Designing an antibody Fv against a DUF4258 domain-containing protein

The starting design is an antibody Fv that sits with loops from both its heavy and light chains against the target, a DUF4258 domain-containing protein from Bacteroidota. Every structure and binding outcome described here comes from computational prediction, not measurement.

Target sequence: MLFEYSNHCLEQMHVRNISKQIIDSVMNKPDSIIYEKNKQQIYQKVTGQYLYRVFVNANRIPTLIKTVYKTSKISKYKTL

Starting design: VH: EVQLVESGGGLVQPGGSLRLSCAASEFTVSEYSMSWVRQAPGKGLEWVSVISRDGYAYYADSVKGRFTISRDNSKNTLYLQMNSLRAEDTGVYYCARLHVGPLEYWGQGTLVTVSS VL: DIQMTQSPSSLSASVGDRVTITCQASQDILELLNWYQQKPGKAPKLLIFDADDLATGVPSRFSASGSGTDFTFTISSLQPEDIATYYCHQEFSYPGTFGQGTRLEIK

Predicted complex (target, then binder):
Amino acid sequence: MLFEYSNHCLEQMHVRNISKQIIDSVMNKPDSIIYEKNKQQIYQKVTGQYLYRVFVNANRIPTLIKTVYKTSKISKYKTL
Amino acid sequence: EVQLVESGGGLVQPGGSLRLSCAASEFTVSEYSMSWVRQAPGKGLEWVSVISRDGYAYYADSVKGRFTISRDNSKNTLYLQMNSLRAEDTGVYYCARLHVGPLEYWGQGTLVTVSS
Amino acid sequence: DIQMTQSPSSLSASVGDRVTITCQASQDILELLNWYQQKPGKAPKLLIFDADDLATGVPSRFSASGSGTDFTFTISSLQPEDIATYYCHQEFSYPGTFGQGTRLEIK
Repeated sequence: MLFEYSNHCLEQMHVRNISKQIIDSVMNKPDSIIYEKNKQQIYQKVTGQYLYRVFVNANRIPTLIKTVYKTSKISKYKTL
Repeated sequence: EVQLVESGGGLVQPGGSLRLSCAASEFTVSEYSMSWVRQAPGKGLEWVSVISRDGYAYYADSVKGRFTISRDNSKNTLYLQMNSLRAEDTGVYYCARLHVGPLEYWGQGTLVTVSS
Repeated sequence: DIQMTQSPSSLSASVGDRVTITCQASQDILELLNWYQQKPGKAPKLLIFDADDLATGVPSRFSASGSGTDFTFTISSLQPEDIATYYCHQEFSYPGTFGQGTRLEIK
């Protein structure tokens, strides 16, 4: 899957120690995808003790990754 | 038992320079993102700078171009080089370790006074 | 820069009171907001991270909620040791900005 990172997302990945390899895993094999209006989407995957949440704008070509974070609050966001 | 101890603060004239140190114990500085946060006397907290474990550095606009965050892994120490100091840089400077974003551990701070 | 606005700027309350402090972001910051306590002459201490998660060792009388732009911090039953200034802090983007603080005093 082809996608780009916003500058904001790169800053968050650097400071939060979230690798591009983790992002690739979430984008290619998500546990769930939340579809929001205007082609805003949230790709989610549990890896280790964390849920990774990747926020994308699917209006862009290639798809733009806007931001990412990880959380230990897995059950809060597991709607499926 | 994570500890952060800042040093290097003092009185300096406007236009002068200081280098702050933050000695870390019970963890390796290069394995975490580290920040500097300052507080003017009687005022609120202001974020100054962060360095990622891979060495990417980010700065508040008010200090960009004048301050440099760095670390020396052999000494397990974080630094803030402060150049072209101004009166508004006066305050207590804290170093802090990030844990997946939040500033989880803080030092006790070192006072910097920029005065004629 | 993302502006963080706390309300109120200062607050007086009695022991046992419920205390509420709010924080508003100038744009959507998701849940990437933390709350810090600073007692006079001390370094700040992390109380709550990611909008509503209690840090280790923080008493259960502290709680928080919110997402997007509007966030709330609550002390359910004020204790004498809770005298401090409280700050919200966004980590959505750099510079990671703090609210101006809320000074809490005991009546």

Binder residues carry the prefix H: for the heavy chain or L: for the light, while target residues have no prefix. Numbering is sequential along each chain and follows no antibody scheme.

The heavy chain gathers around a target helix, with H:S33, H:V50 and H:Y58 against V15, and H:S52 and H:Y56 against H14. The backbones of H:V100 and L:E91 hydrogen-bond to nearby R16. The light chain also rests L:L30 and L:L32 on Y69 and pairs acidic side chains with the target's R53, K73 and K76. Each variant below is made from, and compared with, the best design so far, called the reference.

1. What is the net effect on binding when the starting design takes the substitution L:D53Y? A net loss is predicted. L:D53 lies against K73 and forms a salt bridge with it, whereas the tyrosine variant cannot be placed on the target with confidence. A bulky ring may fit poorly beside this lysine, though without a reliable structure that is only an inference.

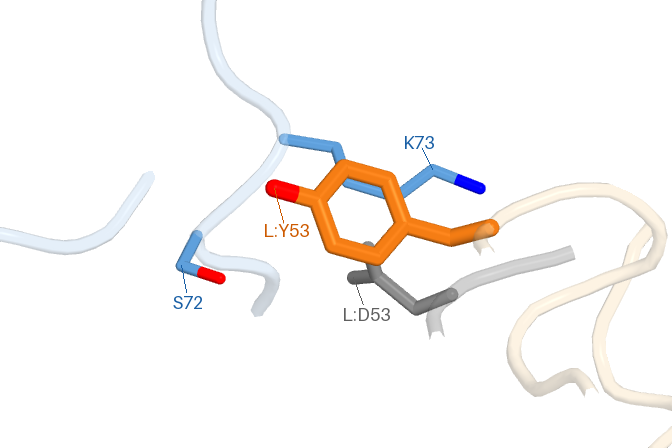
L:D53Y is shown with the old side chain in gray, the new one in orange, and target residues S72 and K73 in blue. The close-ups each come from a single predicted structure, whose polar contacts are dashed; the discussion ignores those that don't recur across predictions.

2. Were the binder to carry H:L98W and H:G101R, how would it fare? Likely worse than the reference. In the third heavy-chain loop, H:L98 only grazes V15 and H:G101 only grazes R16. With both enlarged, no dependable binding arrangement emerges. Tryptophan may crowd the helix, or the new arginine may repel R16, but the effects cannot be separated.

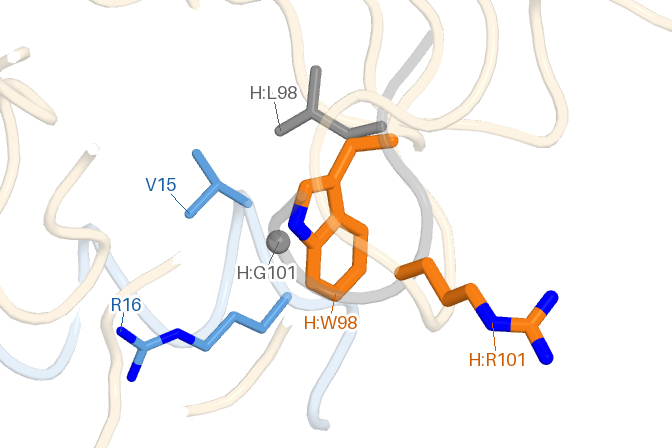
H:L98W and H:G101R are shown with target residues V15 and R16.

3. What consequence does H:S52T have for binding? Binding is predicted to weaken. The serine rests against H14, and with threonine the binder's placement becomes uncertain. Threonine keeps the hydroxyl but adds a methyl group close to the backbone, so the result suggests there is little spare room here.

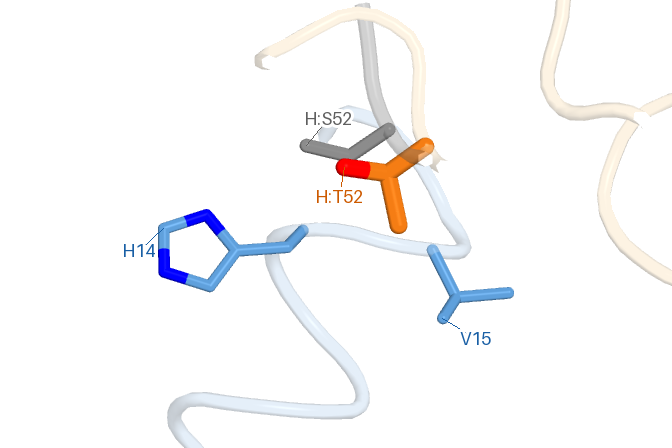
H:S52T is shown with target residues H14 and V15.

4. How should the L:E91D variant be ranked? Above the reference, according to the prediction. The glutamate hydrogen-bonds to Q12 and R16 through its backbone. Aspartate keeps those bonds and adds a salt bridge to R16, probably because its shorter side chain holds the same charge in a better place. Meanwhile, H:V100 trades its backbone hydrogen bond to R16 for packing against it. L:E91D is carried forward in the new reference.

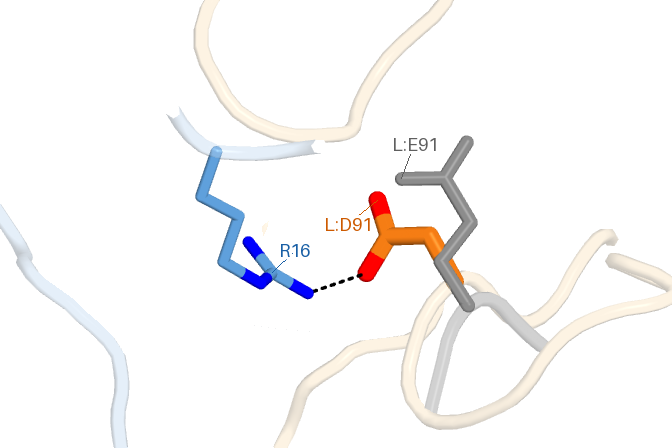
L:E91D is shown with target residue R16.

5. Is H:Y58H an upgrade? No, it is predicted to be a large downgrade. The tyrosine lies across E11 and V15 and hydrogen-bonds to H14, while the histidine variant has no trustworthy placement. Histidine is also aromatic and polar, but it is shorter and probably cannot cover the helix and reach H14 at once.

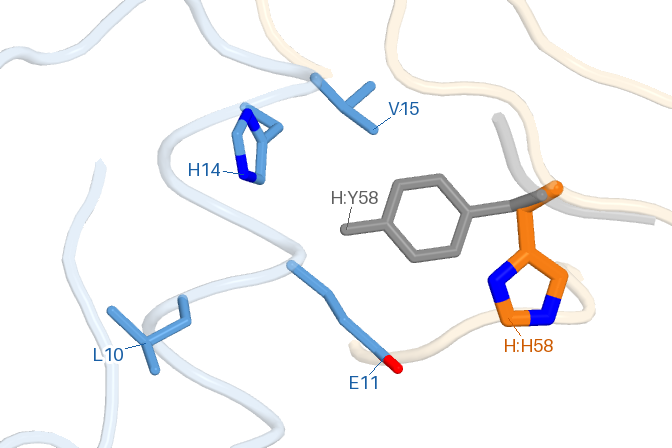
H:Y58H is shown with target residues L10, E11, H14 and V15.

6. What is the net effect of altering the reference with H:S33E? A large loss in predicted binding. The serine sits against V15 and hydrogen-bonds to its backbone. Glutamate does neither and merely brushes H8 as the binder shifts position. The contacts of H:R53 with N17 and H:V100 with R16 disappear, as does the hydrogen bond from H:Y58 to H14. A long, charged side chain apparently cannot fit where serine nestles against the helix.

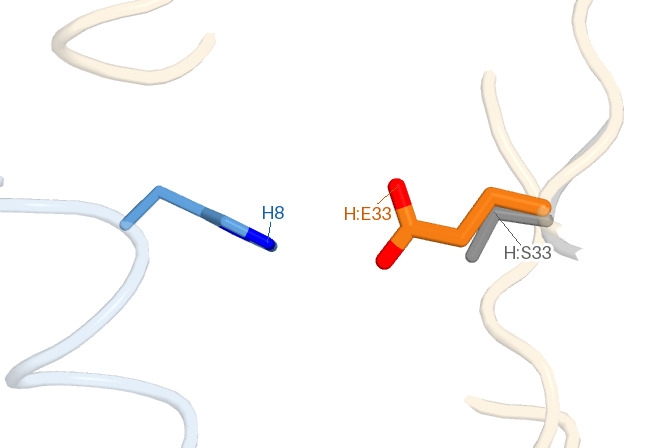
H:S33E is shown with target residue H8, with the old binder superimposed on the new pose.

7. How would a binder carrying L:D53S and L:D91E fare? Likely worse than the reference. L:D53 rests against K73, which the smaller serine hardly reaches. Restoring glutamate at L:91 removes the salt bridge to R16 and the backbone bond to Q12, and H:V100 no longer packs against R16. Undoing the earlier gain could account for the loss, so the serine's own effect is unclear.

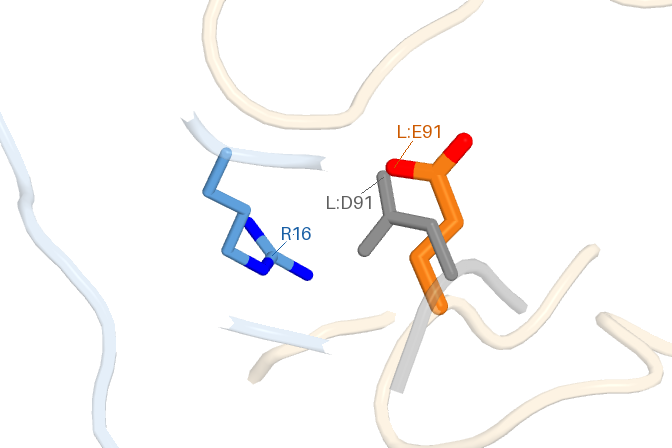
L:D91E is shown with target residue R16.

8. What does L:E31D do to binding? Predicted binding is about unchanged. The glutamate forms a salt bridge with the target's R53, hydrogen-bonds to Y69 and Y77, and leans on Y69. Aspartate keeps the Y77 bond but pairs with K73 and K76 instead. This basic patch seems to offer a shorter acid alternative partners of similar value. The reference keeps L:E31.

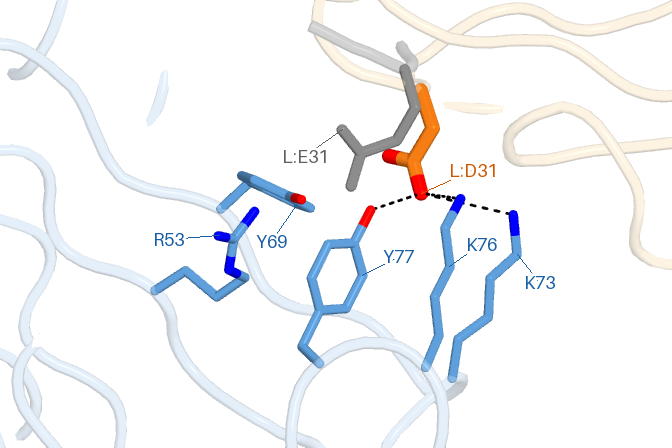
L:E31D is shown with target residues R53, Y69, K73, K76 and Y77.

9. Where should the H:L98V variant rank? It is predicted to fall below the reference. Leucine makes only glancing contact with V15, and valine has no consistent contact with the target, although L:Y94 gains one with Q12. These small changes do not clearly explain the loss. Since the variant with tryptophan here also fares worse, leucine may be a good size for supporting the loop.

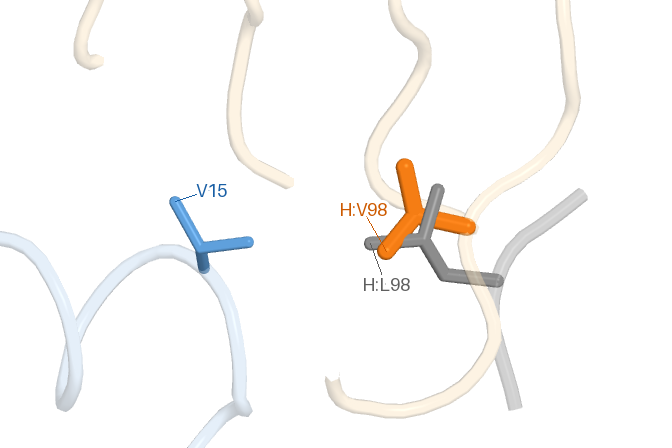
H:L98V is shown with target residue V15.

10. Is the combination of L:E31Y and L:D52Q an upgrade? No, the prediction is a steep downgrade. In the reference, L:E31 pairs with the target's R53, and L:D52 with K73 and K76. Both replacements are neutral, and the modelled complex becomes unreliable. Losing negative charge opposite the basic patch is a plausible cause, as is the tyrosine's bulk, but neither substitution can be blamed alone.

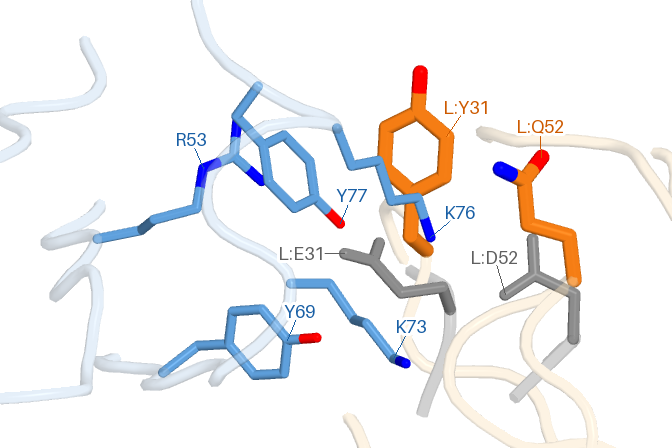
L:E31Y and L:D52Q are shown with target residues R53, Y69, K73, K76 and Y77.

11. What is the net effect of H:L103E together with L:D91E? A net loss in computed binding. Neither leucine nor glutamate at H:103 keeps in contact with the target. Glutamate at L:91 again gives up the R16 salt bridge and the Q12 bond, and H:V100 loses its packing against R16 and K70. A new salt bridge from L:E31 to K76 apparently does not compensate. The reversion is the likelier cause, though H:L103E could act indirectly.

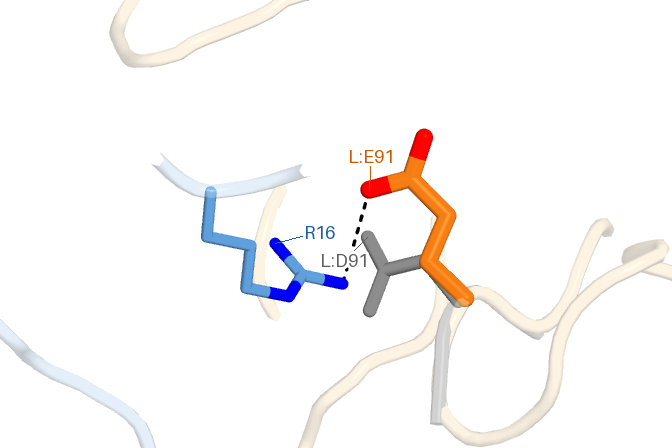
L:D91E is shown alongside the target's R16.

12. Were the binder to carry H:Y58R, how would it do? Likely worse than the reference. Arginine stays against E11 and forms a salt bridge with it, but loses the tyrosine's contact with V15 and its hydrogen bond to H14. Nearby, H:D54 gains a hydrogen bond to H14, and H:Y56 both touches and hydrogen-bonds to E11. Taken with the histidine result, this suggests that the tyrosine's fit along the helix is worth more than the added polar contacts.

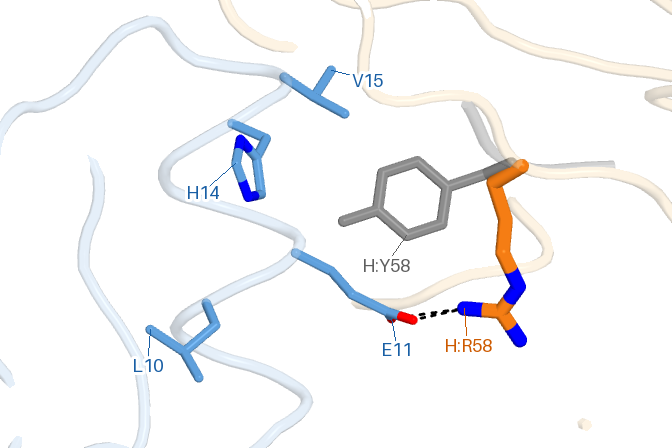
H:Y58R is shown with target residues L10, E11, H14 and V15.

13. What consequence do H:E31S and L:D91E have together? Binding is expected to weaken. Position H:31, unlike L:31, has no lasting contact with the target before or after. At L:91, the R16 salt bridge and the Q12 bond vanish once more. H:V100 returns from packing against R16 to a backbone hydrogen bond with it, and H:R53 gains a hydrogen bond to N17. The recurring loss, with different companion substitutions, supports a preference for aspartate at L:91.

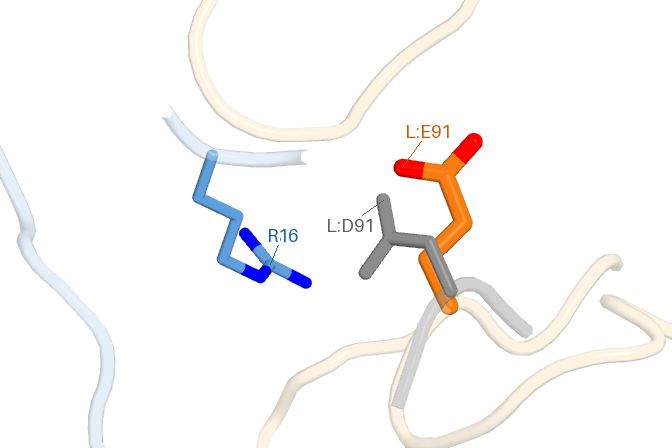
The target's R16 is shown with the substitution L:D91E.

14. How should a variant with H:V100N and L:D53N be ranked? Far above the reference in predicted binding. Valine at H:100 lies against R16 and K70. Asparagine keeps the K70 contact, hydrogen-bonds to R16 through its backbone, and adds a hydrogen bond to Y50. At L:53, asparagine rests on K73 as aspartate does, suggesting that size matters more than charge there. The Y50 bond is an appealing explanation, but neither substitution is tested alone, so the credit belongs to the pair. Both are carried forward.

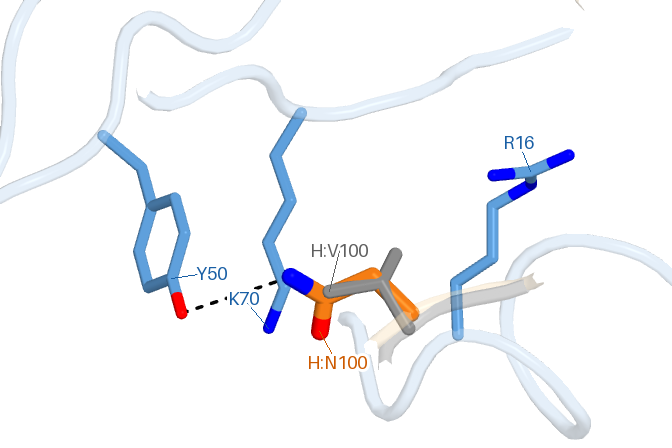
H:V100N is shown with target residues R16, Y50 and K70.

15. Is L:Y94E an upgrade over this new reference? No, it is a predicted downgrade. The tyrosine covers E11 and V15 and makes a backbone hydrogen bond to E11. Glutamate retains only the V15 contact, and L:L32 loses its contact with R16. Replacing a broad ring with an acid probably sacrifices packing while bringing a like charge close to E11.

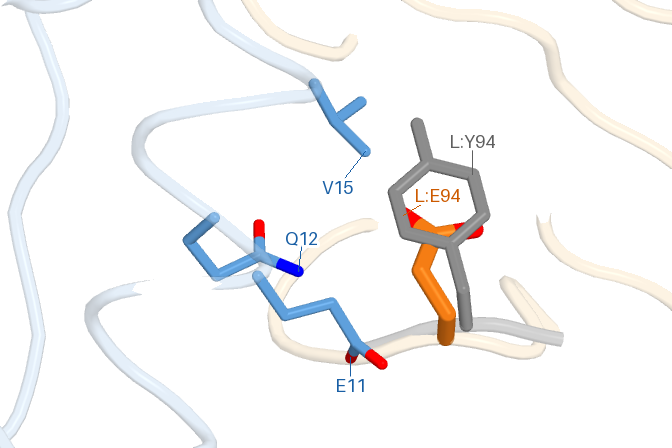
L:Y94E is shown with target residues E11, Q12 and V15.

The best design overall is variant 14, which carries L:E91D, H:V100N and L:D53N. It is predicted to bind far better than the starting design, and its interface is modelled with confidence.

Final design: VH: EVQLVESGGGLVQPGGSLRLSCAASEFTVSEYSMSWVRQAPGKGLEWVSVISRDGYAYYADSVKGRFTISRDNSKNTLYLQMNSLRAEDTGVYYCARLHNGPLEYWGQGTLVTVSS VL: DIQMTQSPSSLSASVGDRVTITCQASQDILELLNWYQQKPGKAPKLLIFDADNLATGVPSRFSASGSGTDFTFTISSLQPEDIATYYCHQDFSYPGTFGQGTRLEIK

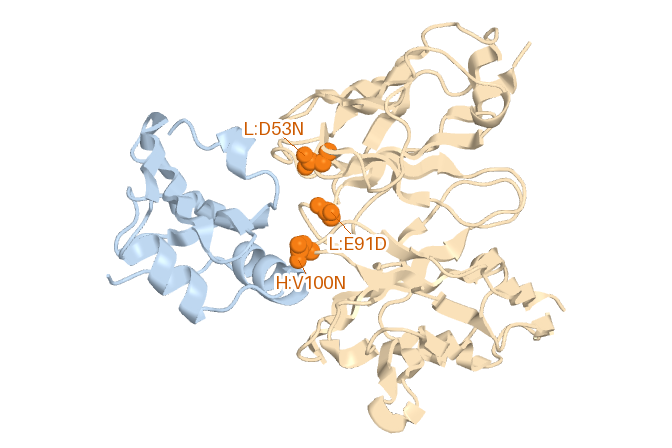
The final complex is shown with the target in pale blue, the binder in pale orange, and the side chains that differ from the start as orange spheres.

Along the target helix bearing E11, H14 and V15, the predictions favor tyrosines at H:58 and L:94, small serines at H:33 and H:52, and leucine at H:98. For R16 they favor aspartate at L:91, which forms a salt bridge that glutamate misses. They also favor asparagines at H:100 and L:53 as a pair, the first bonding to R16 and Y50 and the second resting on K73. Opposite the target's R53 and K76, they support keeping acids at L:31 and L:52, with either glutamate or aspartate serving at L:31. The contacts of L:L30 and L:L32 with Y69, and of L:F92 with H8, persist in the final design, although no variant tests them.

The predictions argue against enlarging the serines beside the helix, replacing its flanking tyrosines even to gain a salt bridge, or putting a bulky ring at L:53. They also disfavor enlarging H:98 and H:101 together, and removing the acids at L:31 and L:52 together.